Side-chain replacements in a nanobody designed against a plasmid stabilization protein

The target was a plasmid stabilization protein from Cyanophyceae, possibly a single domain of it.

Target sequence: MQVEFRKTFKQDLRDIKDRKVLERIRAAIEEVENASSLLSVANVKSIQGHVGYYRIRIGDFRLGLYLDKSVVAFVRVLHRKEMYRYFP

Starting nanobody, numbered sequentially along the chain: QVQLQESGGGLVQAGGSLRLSCAASGREEDDFDMGWFRQAPGKEREFVAAISSDGSSTNYADSVKGRFTISRDNAKNTVYLQMNSLKPEDTAVYYCAAGIMIGDFFFIQYWGQGTQVTVSS

Here is the predicted structure of the unmutated complex.
Amino acid sequence: MQVEFRKTFKQDLRDIKDRKVLERIRAAIEEVENASSLLSVANVKSIQGHVGYYRIRIGDFRLGLYLDKSVVAFVRVLHRKEMYRYFP
Amino acid sequence: QVQLQESGGGLVQAGGSLRLSCAASGREEDDFDMGWFRQAPGKEREFVAAISSDGSSTNYADSVKGRFTISRDNAKNTVYLQMNSLKPEDTAVYYCAAGIMIGDFFFIQYWGQGTQVTVSS
């Protein structure tokens, strides 16, 4: 699937210091790029009440995604406690 | 969309030098960190070098440090890889990449099509 990075996602990435979390995010992006369907990606769930919005679980972090046809926008990467406040 | 076009590949003798160029074009000319990856036959694509969007920070794979230099000309939206003291093991398809560097992690958003570099002994 085609992948895009929103400016908010790029900014969120700059705030992450944990190298293990950064590597898992990189691996998750590659998995999405190689996937034919977003729901086939590990640890993906849709966000209830928000059509087209998904998240990927990475430890205590969440990747916030938006799917438009075959393009997956990476919108946010936040700690799970912050996710409800800022995403969608 | 951003399109990346590599040039400057070719055949060169061991110990020689080659300069690769990557021109970026498209409607979304966001400030990208830029880099080079390479893929030898039968091997995984591997990181070579990266440069920050303003040119202030560079990273190199250990295998190329001291021999390769990455630079950029933002007025031309072009990144360069100067490859000196080339070895047969540098033989690969070289790919330009655009994205974001966080520490030594390079998160790639766009890939070029690749240019062949062949180093003969």
């Amino acid at each position: 699937m085609q992948v895009e990075f929103r400016k908010t996602f790029k900014q969120d990435l700059r705030d992450i210091k944990d190298r293990k979390v950064l590597e898992r995010i990189r691996a998750a992006i590659e998995e999405v790029e190689n996937a034919s369907s977003l729901l086939s990606v590990a640890n993906v769930k849709s966000i209830q009440g928000h059509v087209g919005y998904y998240r990927i679980r990475i430890g205590d972090f969440r990747l916030g995604l938006y799917l438009d046809k075959s393009v997956v926008a990476f919108v946010r990467v936040l700690h799970r406690k912050e996710m409800y406040r800022y995403f969608p | 969309q951003v399109q990346l076009q590599e040039s400057g590949g070719g055949l060169v003798q061991a110990g020689g030098s080659l300069r690769l160029s990557c021109a970026a074009s498209g409607r979304e000319e966001d400030d990208f960190d830029m880099g080079w990856f390479r893929q030898a036959p039968g091997k995984e694509r591997e990181f070579v070098a990266a440069i920050s969007s303003d040119g202030s920070s560079t990273n190199y794979a250990d295998s190329v440090k001291g021999r390769f230099t990455i630079s950029r000309d933002n007025a031309k939206n072009t990144v360069y890889l100067q490859m000196n003291s080339l070895k047969p093991e540098d033989t690969a398809v070289y790919y330009c990449a655009a994205g974001i560097m966080i520490g030594d992690f390079f998160f790639i958003q766009y890939w070029g099509q690749g240019t062949q570099v062949t180093v003969s002994s």

Every structure described here, and every gain, loss or lack of change in binding, was a computational estimate rather than a measurement.

(1) The combination p.Asp104Arg + p.Phe105Tyr + p.Gln109Phe, all in CDR3, was predicted to impair binding severely. In the starting design, Asp104 formed a salt bridge with the target's Arg19, Phe105 lay against its Arg19, Leu22 and Glu23, and Gln109 rested on its Phe5. The variant could not be placed reliably on the target, and no single replacement could be blamed. The starting design remained the parent sequence.

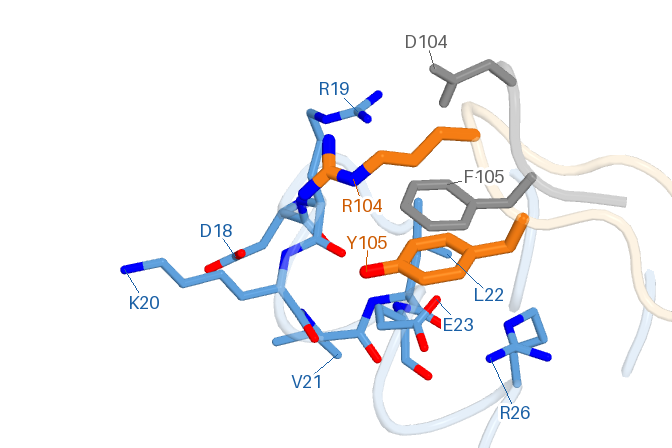
Close-up of p.Phe105Tyr + p.Asp104Arg, laid onto the parent's pose near target Arg19, Leu22 and Glu23, with old side chains gray, new ones orange and target residues blue. Dashes in these pictures mark polar contacts in a single prediction; only those that persist from model to model count as bonds in the text.

(2) Also in CDR3, p.Ile102Phe was predicted to be very harmful. Ile102 had fitted against Leu13, Arg14 and Leu22 of the target, whereas phenylalanine gave no dependable binding mode. The rigid ring was hydrophobic too, but may have had the wrong shape for the site.

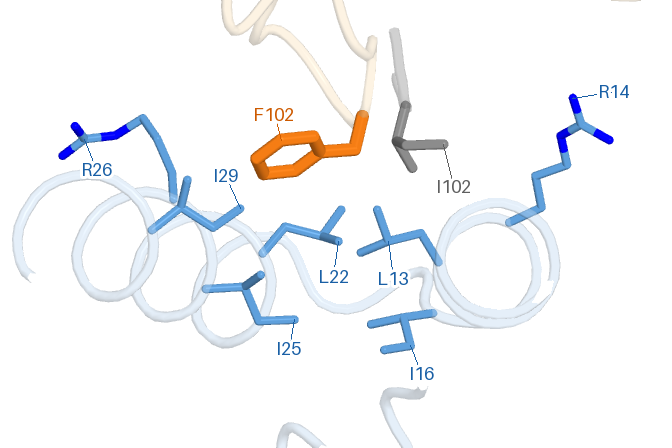
Close-up of p.Ile102Phe with target Leu13, Arg14 and Leu22.

(3) Made alone, p.Asp104Arg brought a large predicted impairment of binding. It put a positive charge where aspartate had paired with the target's Arg19, and the modelled complex became uncertain. Attraction had probably turned into repulsion, which could by itself have accounted for step 1.

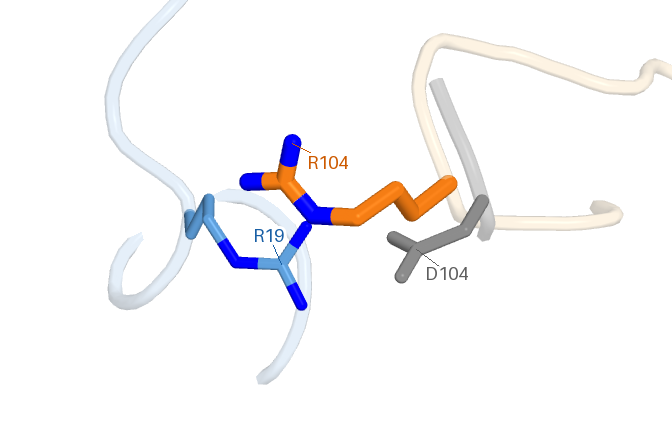
Close-up of p.Asp104Arg, laid onto the parent's pose, with target Arg19.

(4) The replacement p.Ile102Arg was predicted to be harmful. Arginine kept the packing on the target's Arg14 and Leu22 and hydrogen-bonded to the backbone of Arg14 and Ile16. However, it lost Leu13 and brought its charge close to the target's Lys17, costs that apparently outweighed the new bonds.

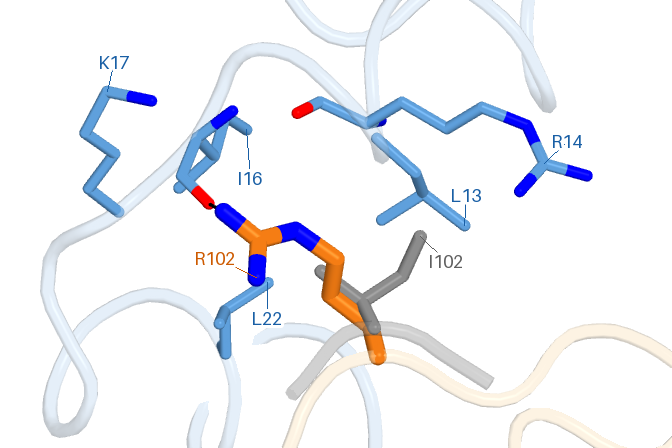
Close-up of p.Ile102Arg with target Leu13, Arg14, Ile16, Lys17 and Leu22.

(5) With p.Ile102Met, binding was predicted to be greatly impaired. No trustworthy arrangement replaced the one in which isoleucine met the target's Leu13, Arg14 and Leu22. Methionine is nonpolar but longer and unbranched, so hydrophobicity alone seemed insufficient here.

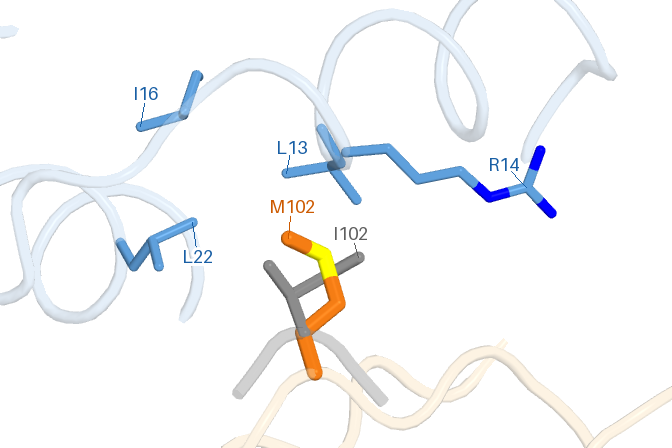
Close-up of p.Ile102Met with target Leu13, Arg14, Ile16 and Leu22.

(6) Removing a CDR3 ring through p.Phe105Gly was predicted to be harmless, with no clear gain. Packing on the target's Arg19, Leu22 and Glu23 gave way to a faint contact with Arg26, and the nanobody shifted. Its Ile100 gained Phe9, its Ile102 exchanged Arg14 for Ile25 and Arg26, and its Phe107 lost Leu13 and Leu22. The ring thus appeared dispensable, perhaps because repacking compensated. The parent sequence was kept.

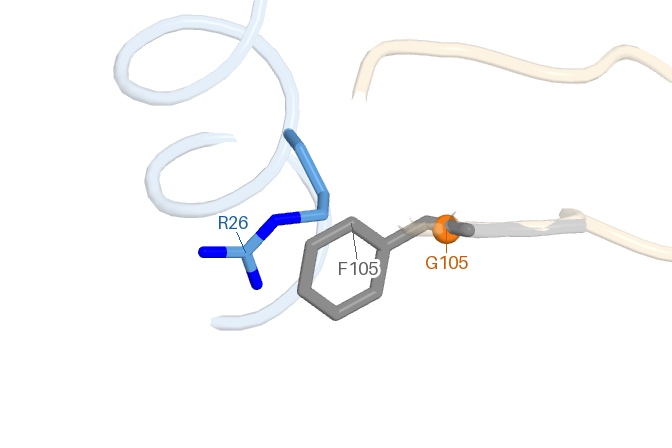
Close-up of p.Phe105Gly, with the old binder laid onto the new pose, beside target Arg26.

(7) Together, p.Ile102Phe + p.Asp104Met + p.Phe107Tyr were predicted to be highly harmful. Methionine could not keep the salt bridge to the target's Arg19. Tyrosine added a hydroxyl to a CDR3 ring that sat among the target's Phe5, Leu13, Leu22, Ile25, Arg26 and Ile29, a largely hydrophobic, mostly helical surface. No credible complex emerged, but Phe102 alone had already had that effect.

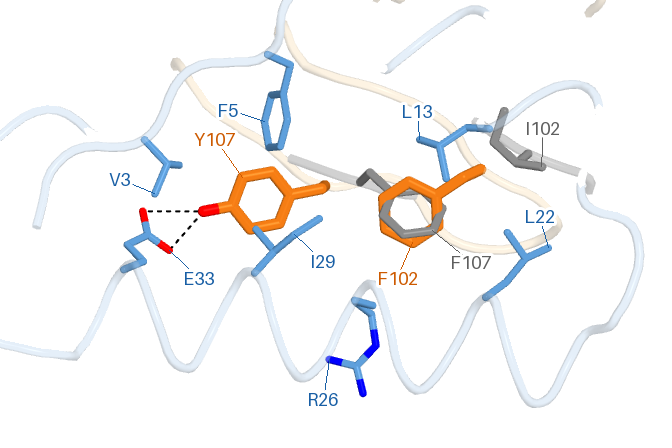
Close-up of p.Phe107Tyr + p.Ile102Phe with target Phe5, Leu13, Leu22, Arg26 and Ile29.

(8) For p.Phe32Glu + p.Phe105Tyr + p.Ile108Phe, the prediction was a severe impairment of binding. Phe32 in CDR1 had only grazed the target's Lys10, and Ile108 in CDR3 its Phe5 and Glu33, while Phe105 had covered Arg19, Leu22 and Glu23. The variant's position on the target was unresolved, and these contacts did not reveal why.

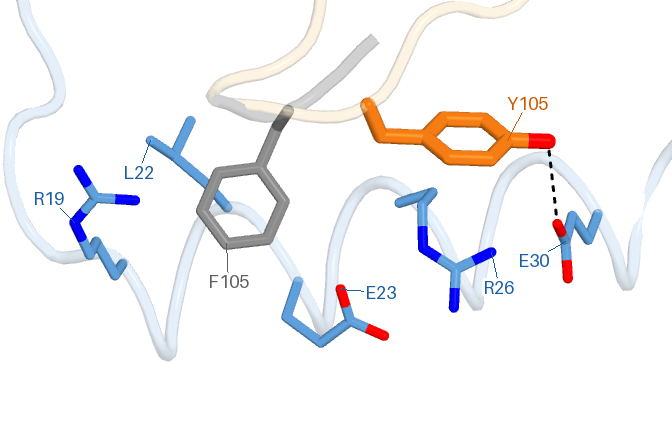
Close-up of p.Phe105Tyr with target Arg19, Leu22, Glu23 and Arg26.

(9) The pair p.Phe107Tyr + p.Gln109Ala was predicted to be very harmful. Both original residues had contacted the target's Phe5, and the variant had no reliable binding mode. Burying a hydroxyl in the nonpolar surroundings of position 107 was a plausible cost, although this step did not separate the replacements.

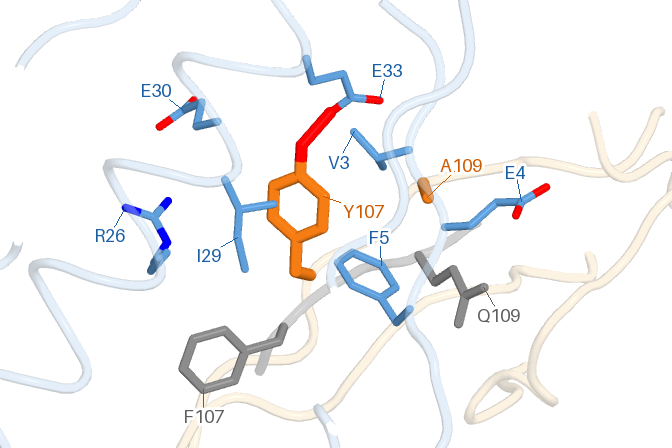
Close-up of p.Phe107Tyr + p.Gln109Ala with target Phe5, Arg26, Ile29 and Glu33.

(10) On its own, p.Phe107Ser was predicted to impair binding greatly. The ring had linked Phe5, on a target strand, to the helical Leu13, Leu22, Ile25, Arg26 and Ile29. With small, polar serine the complex could not be modelled convincingly, presumably because that surface was left unfilled.

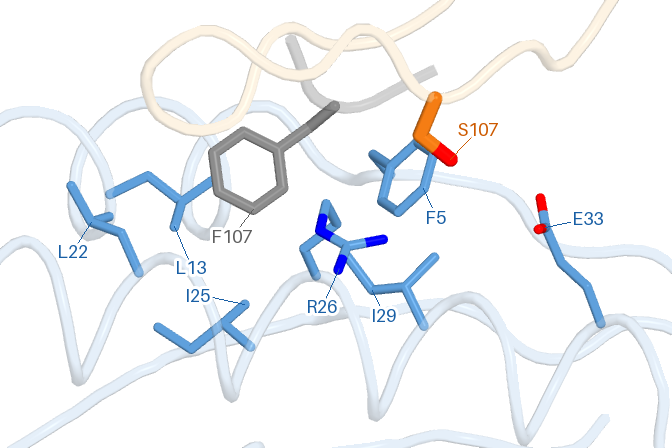
Close-up of p.Phe107Ser with target Phe5, Leu13, Leu22, Ile25, Arg26 and Ile29.

(11) The replacement p.Phe107Thr was likewise predicted to be severely harmful. Threonine offered a methyl group beyond serine, yet placement was again uncertain. The target's hydrophobic patch seemed to need a much larger nonpolar side chain.

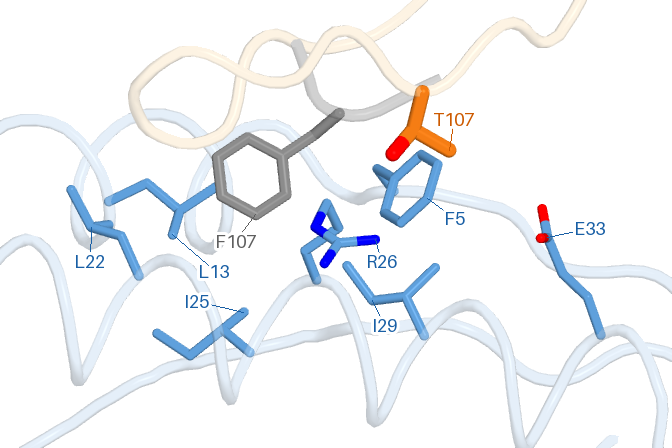
Close-up of p.Phe107Thr with target Phe5, Leu13, Leu22, Ile25, Arg26 and Ile29.

(12) Taken alone, p.Gln109Ala was predicted to improve binding, and it entered the parent sequence. Alanine still packed on the target's Phe5, although the binder's Ile102 lost touch with Leu22. A methyl group may have served that aromatic neighbour without the cost of confining a flexible polar chain. The result also pointed to Tyr107 as the liability in step 9.

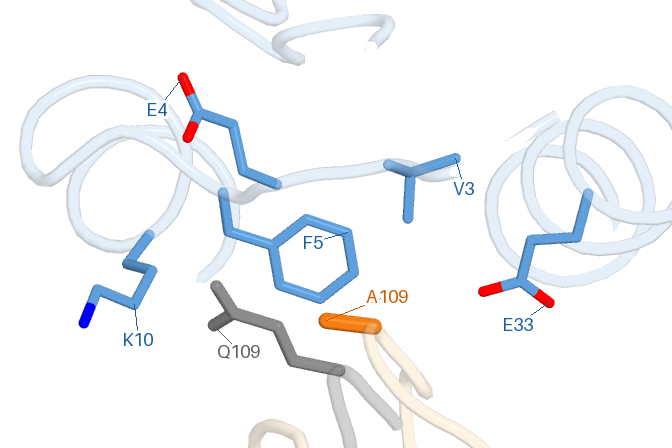
Close-up of p.Gln109Ala with target Val3, Glu4 and Phe5.

(13) On this background, p.Asp104Pro + p.Phe105Leu + p.Ala109Gly was predicted to be very harmful. Proline lost the salt bridge to the target's Arg19, leucine retained only Leu22 and Glu23, and glycine merely brushed Val3 and Phe5. A new salt bridge from the binder's Asp33 to Arg14, and renewed packing of its Ile102 on Leu22, did not compensate. Losing Asp104 was a likely contributor, though it was not isolated.

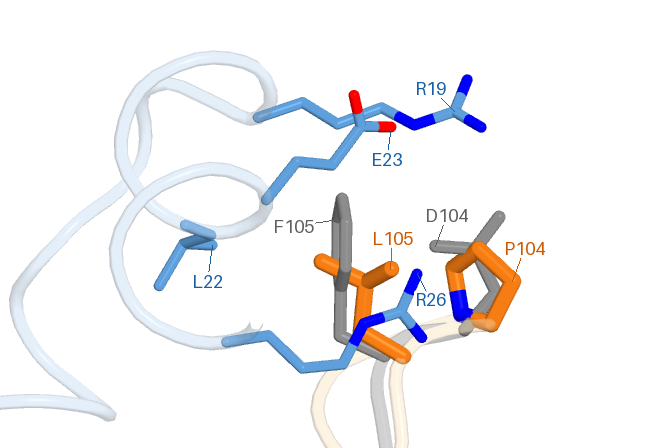
Close-up of p.Phe105Leu + p.Asp104Pro with target Arg19, Leu22, Glu23 and Arg26.

(14) Combining p.Phe107Leu + p.Ile108Ser led to a large predicted impairment of binding. No dependable complex was obtained. Ile108 had only skimmed the target's Val3, Phe5, Ile29 and Glu33, so suspicion fell mainly on leucine, which may have been too small to cover the ring's hydrophobic patch.

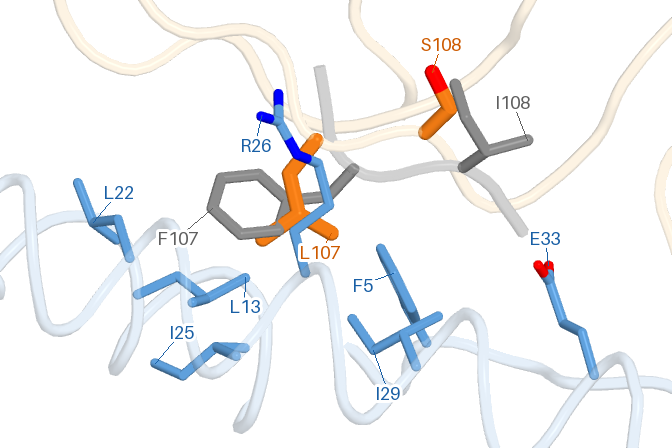
Close-up of p.Phe107Leu + p.Ile108Ser with target Phe5, Leu13, Leu22, Ile25, Ile29 and Glu33.

(15) The single replacement p.Ala109Asp was predicted to be highly harmful. It exchanged the methyl resting on the target's Phe5 for a carboxylate, and the binding mode became unreliable. A negative charge probably suited neither that ring nor the target's nearby Glu4 and Glu33.

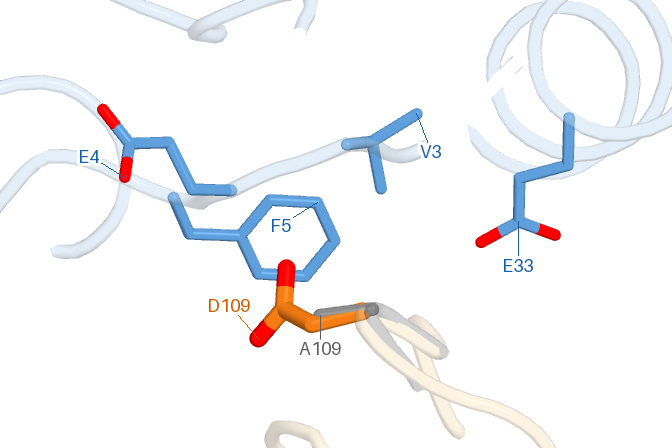
Close-up of p.Ala109Asp, laid onto the parent's pose, with target Glu4, Phe5 and Glu33.

(16) The set p.Glu28Ser + p.Ile102Ala + p.Ile108Thr was predicted to be helpful and was carried forward. Position 28 in CDR1 had no lasting target contact before or after, Ala102 still met the target's Leu13 and Arg14, and Thr108 kept isoleucine's light contacts. Elsewhere, the binder's Gln1 hydrogen-bonded to Gln2, its Asp31 made a backbone hydrogen bond with Lys10, and its Asp33 formed a salt bridge with Arg14. A smaller residue at 102 may have let CDR1 settle closer, but the credit belonged to the set.

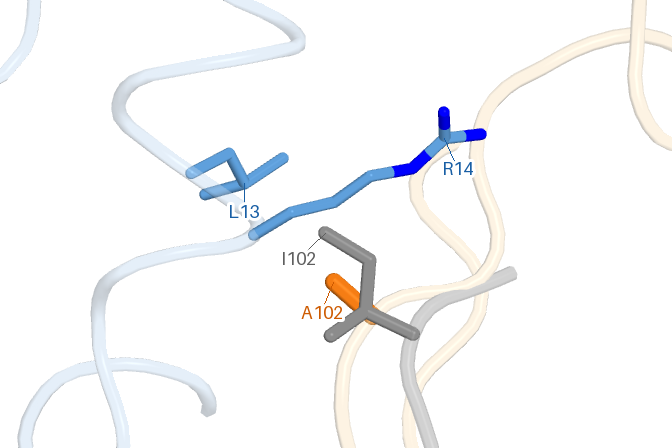
Close-up of p.Ile102Ala with target Leu13 and Arg14.

(17) Introduced by itself, p.Phe105Tyr was predicted to impair binding. Tyrosine preserved the packing on the target's Arg19, Leu22 and Glu23 and added a hydrogen bond to the Arg19 backbone. The contacts therefore did not explain the decline.

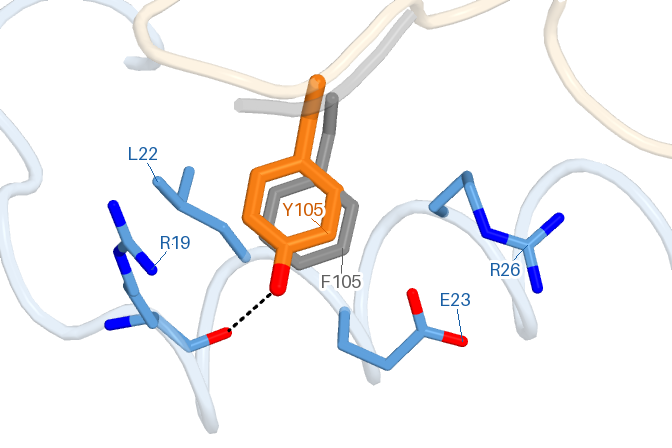
Close-up of p.Phe105Tyr with target Arg19, Leu22, Glu23 and Arg26.

(18) Jointly, p.Asp30Trp + p.Ala109His were predicted to be very harmful. Asp30 in CDR1, originally paired with the target's Lys10, by then only skirted Phe5 and Lys7, and tryptophan found no stable contact. Histidine packed on the target's Glu4 and Phe5 and hydrogen-bonded to the Phe5 backbone, while the binder's Phe105 gained Arg26. However, its Gln1 lost Gln2, its Ile100 lost Phe9 and its Ala102 lost Arg14, suggesting that the added bulk disturbed the wider fit.

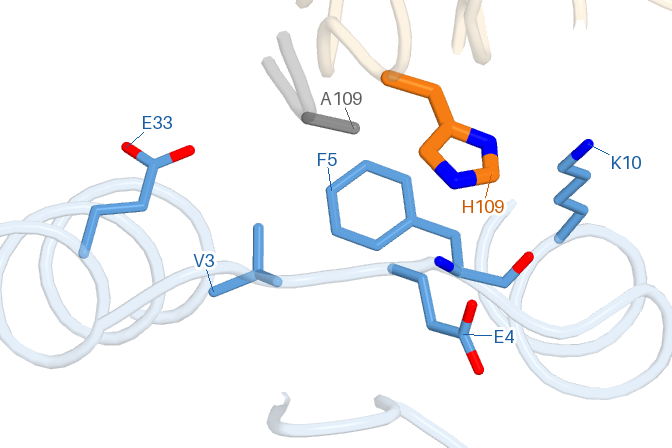
Close-up of p.Ala109His with target Val3, Glu4 and Phe5.

(19) The pair p.Ser52Asp + p.Phe105Leu was predicted to improve binding and was adopted. In CDR2, Ser52 had made no persistent contact, whereas aspartate just reached the target's Arg14. Leucine kept the ring's packing on Arg19, Leu22 and Glu23. The binder's Asp33 gained a salt bridge with Lys10, and the target's Gln2 exchanged its bond to Gln1 for a backbone hydrogen bond with Ala109 and packing with Tyr110. Extra negative charge near a basic helix may have helped, but neither replacement was tested alone.

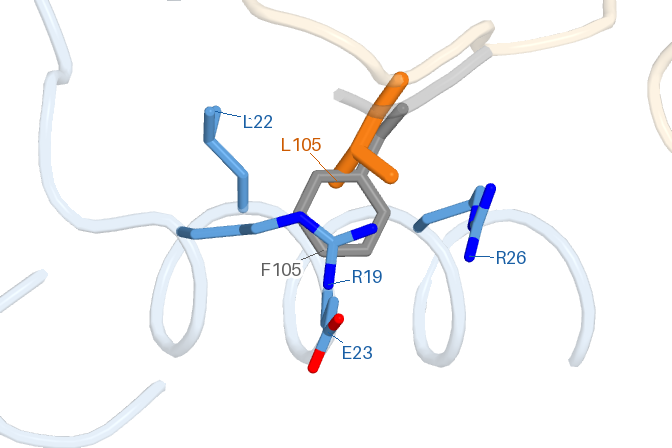
Close-up of p.Phe105Leu with target Arg19, Leu22, Glu23 and Arg26.

The best design carried p.Glu28Ser + p.Ser52Asp + p.Ile102Ala + p.Phe105Leu + p.Ile108Thr + p.Gln109Ala. It had a confidently modelled interface and was predicted to bind far better than the starting nanobody.

Final sequence: QVQLQESGGGLVQAGGSLRLSCAASGRSEDDFDMGWFRQAPGKEREFVAAIDSDGSSTNYADSVKGRFTISRDNAKNTVYLQMNSLKPEDTAVYYCAAGIMAGDLFFTAYWGQGTQVTVSS

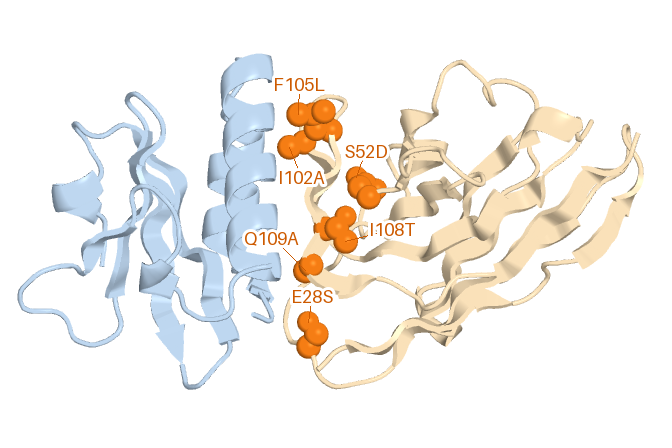
The whole final complex, with the target pale blue, the binder pale orange and side chains that differ from the start as orange spheres.

Against this target, the predictions favored a hydrophobic CDR3 centre flanked by acidic residues. The binder's Phe107 covered the target's Phe5, Leu13, Leu22, Ile25, Arg26 and Ile29, with Ile100 alongside on Phe5, Phe9, Lys10 and Leu13. The binder's Asp104 paired with Arg19 and its Asp33 with Lys10 and Arg14, supported by backbone hydrogen bonds from Asp31 to Lys10 and Met101 to Arg14.

Around that centre, the predictions favored modest nonpolar side chains: alanine at binder position 109 and, within combinations, alanine at 102 and leucine at 105. They disfavored small polar residues at 107, and probably tyrosine and leucine there too, along with arginine at 104, aspartate at 109, tyrosine at 105, and phenylalanine, methionine or arginine at 102. An extra hydrogen bond did not in itself signal better predicted binding.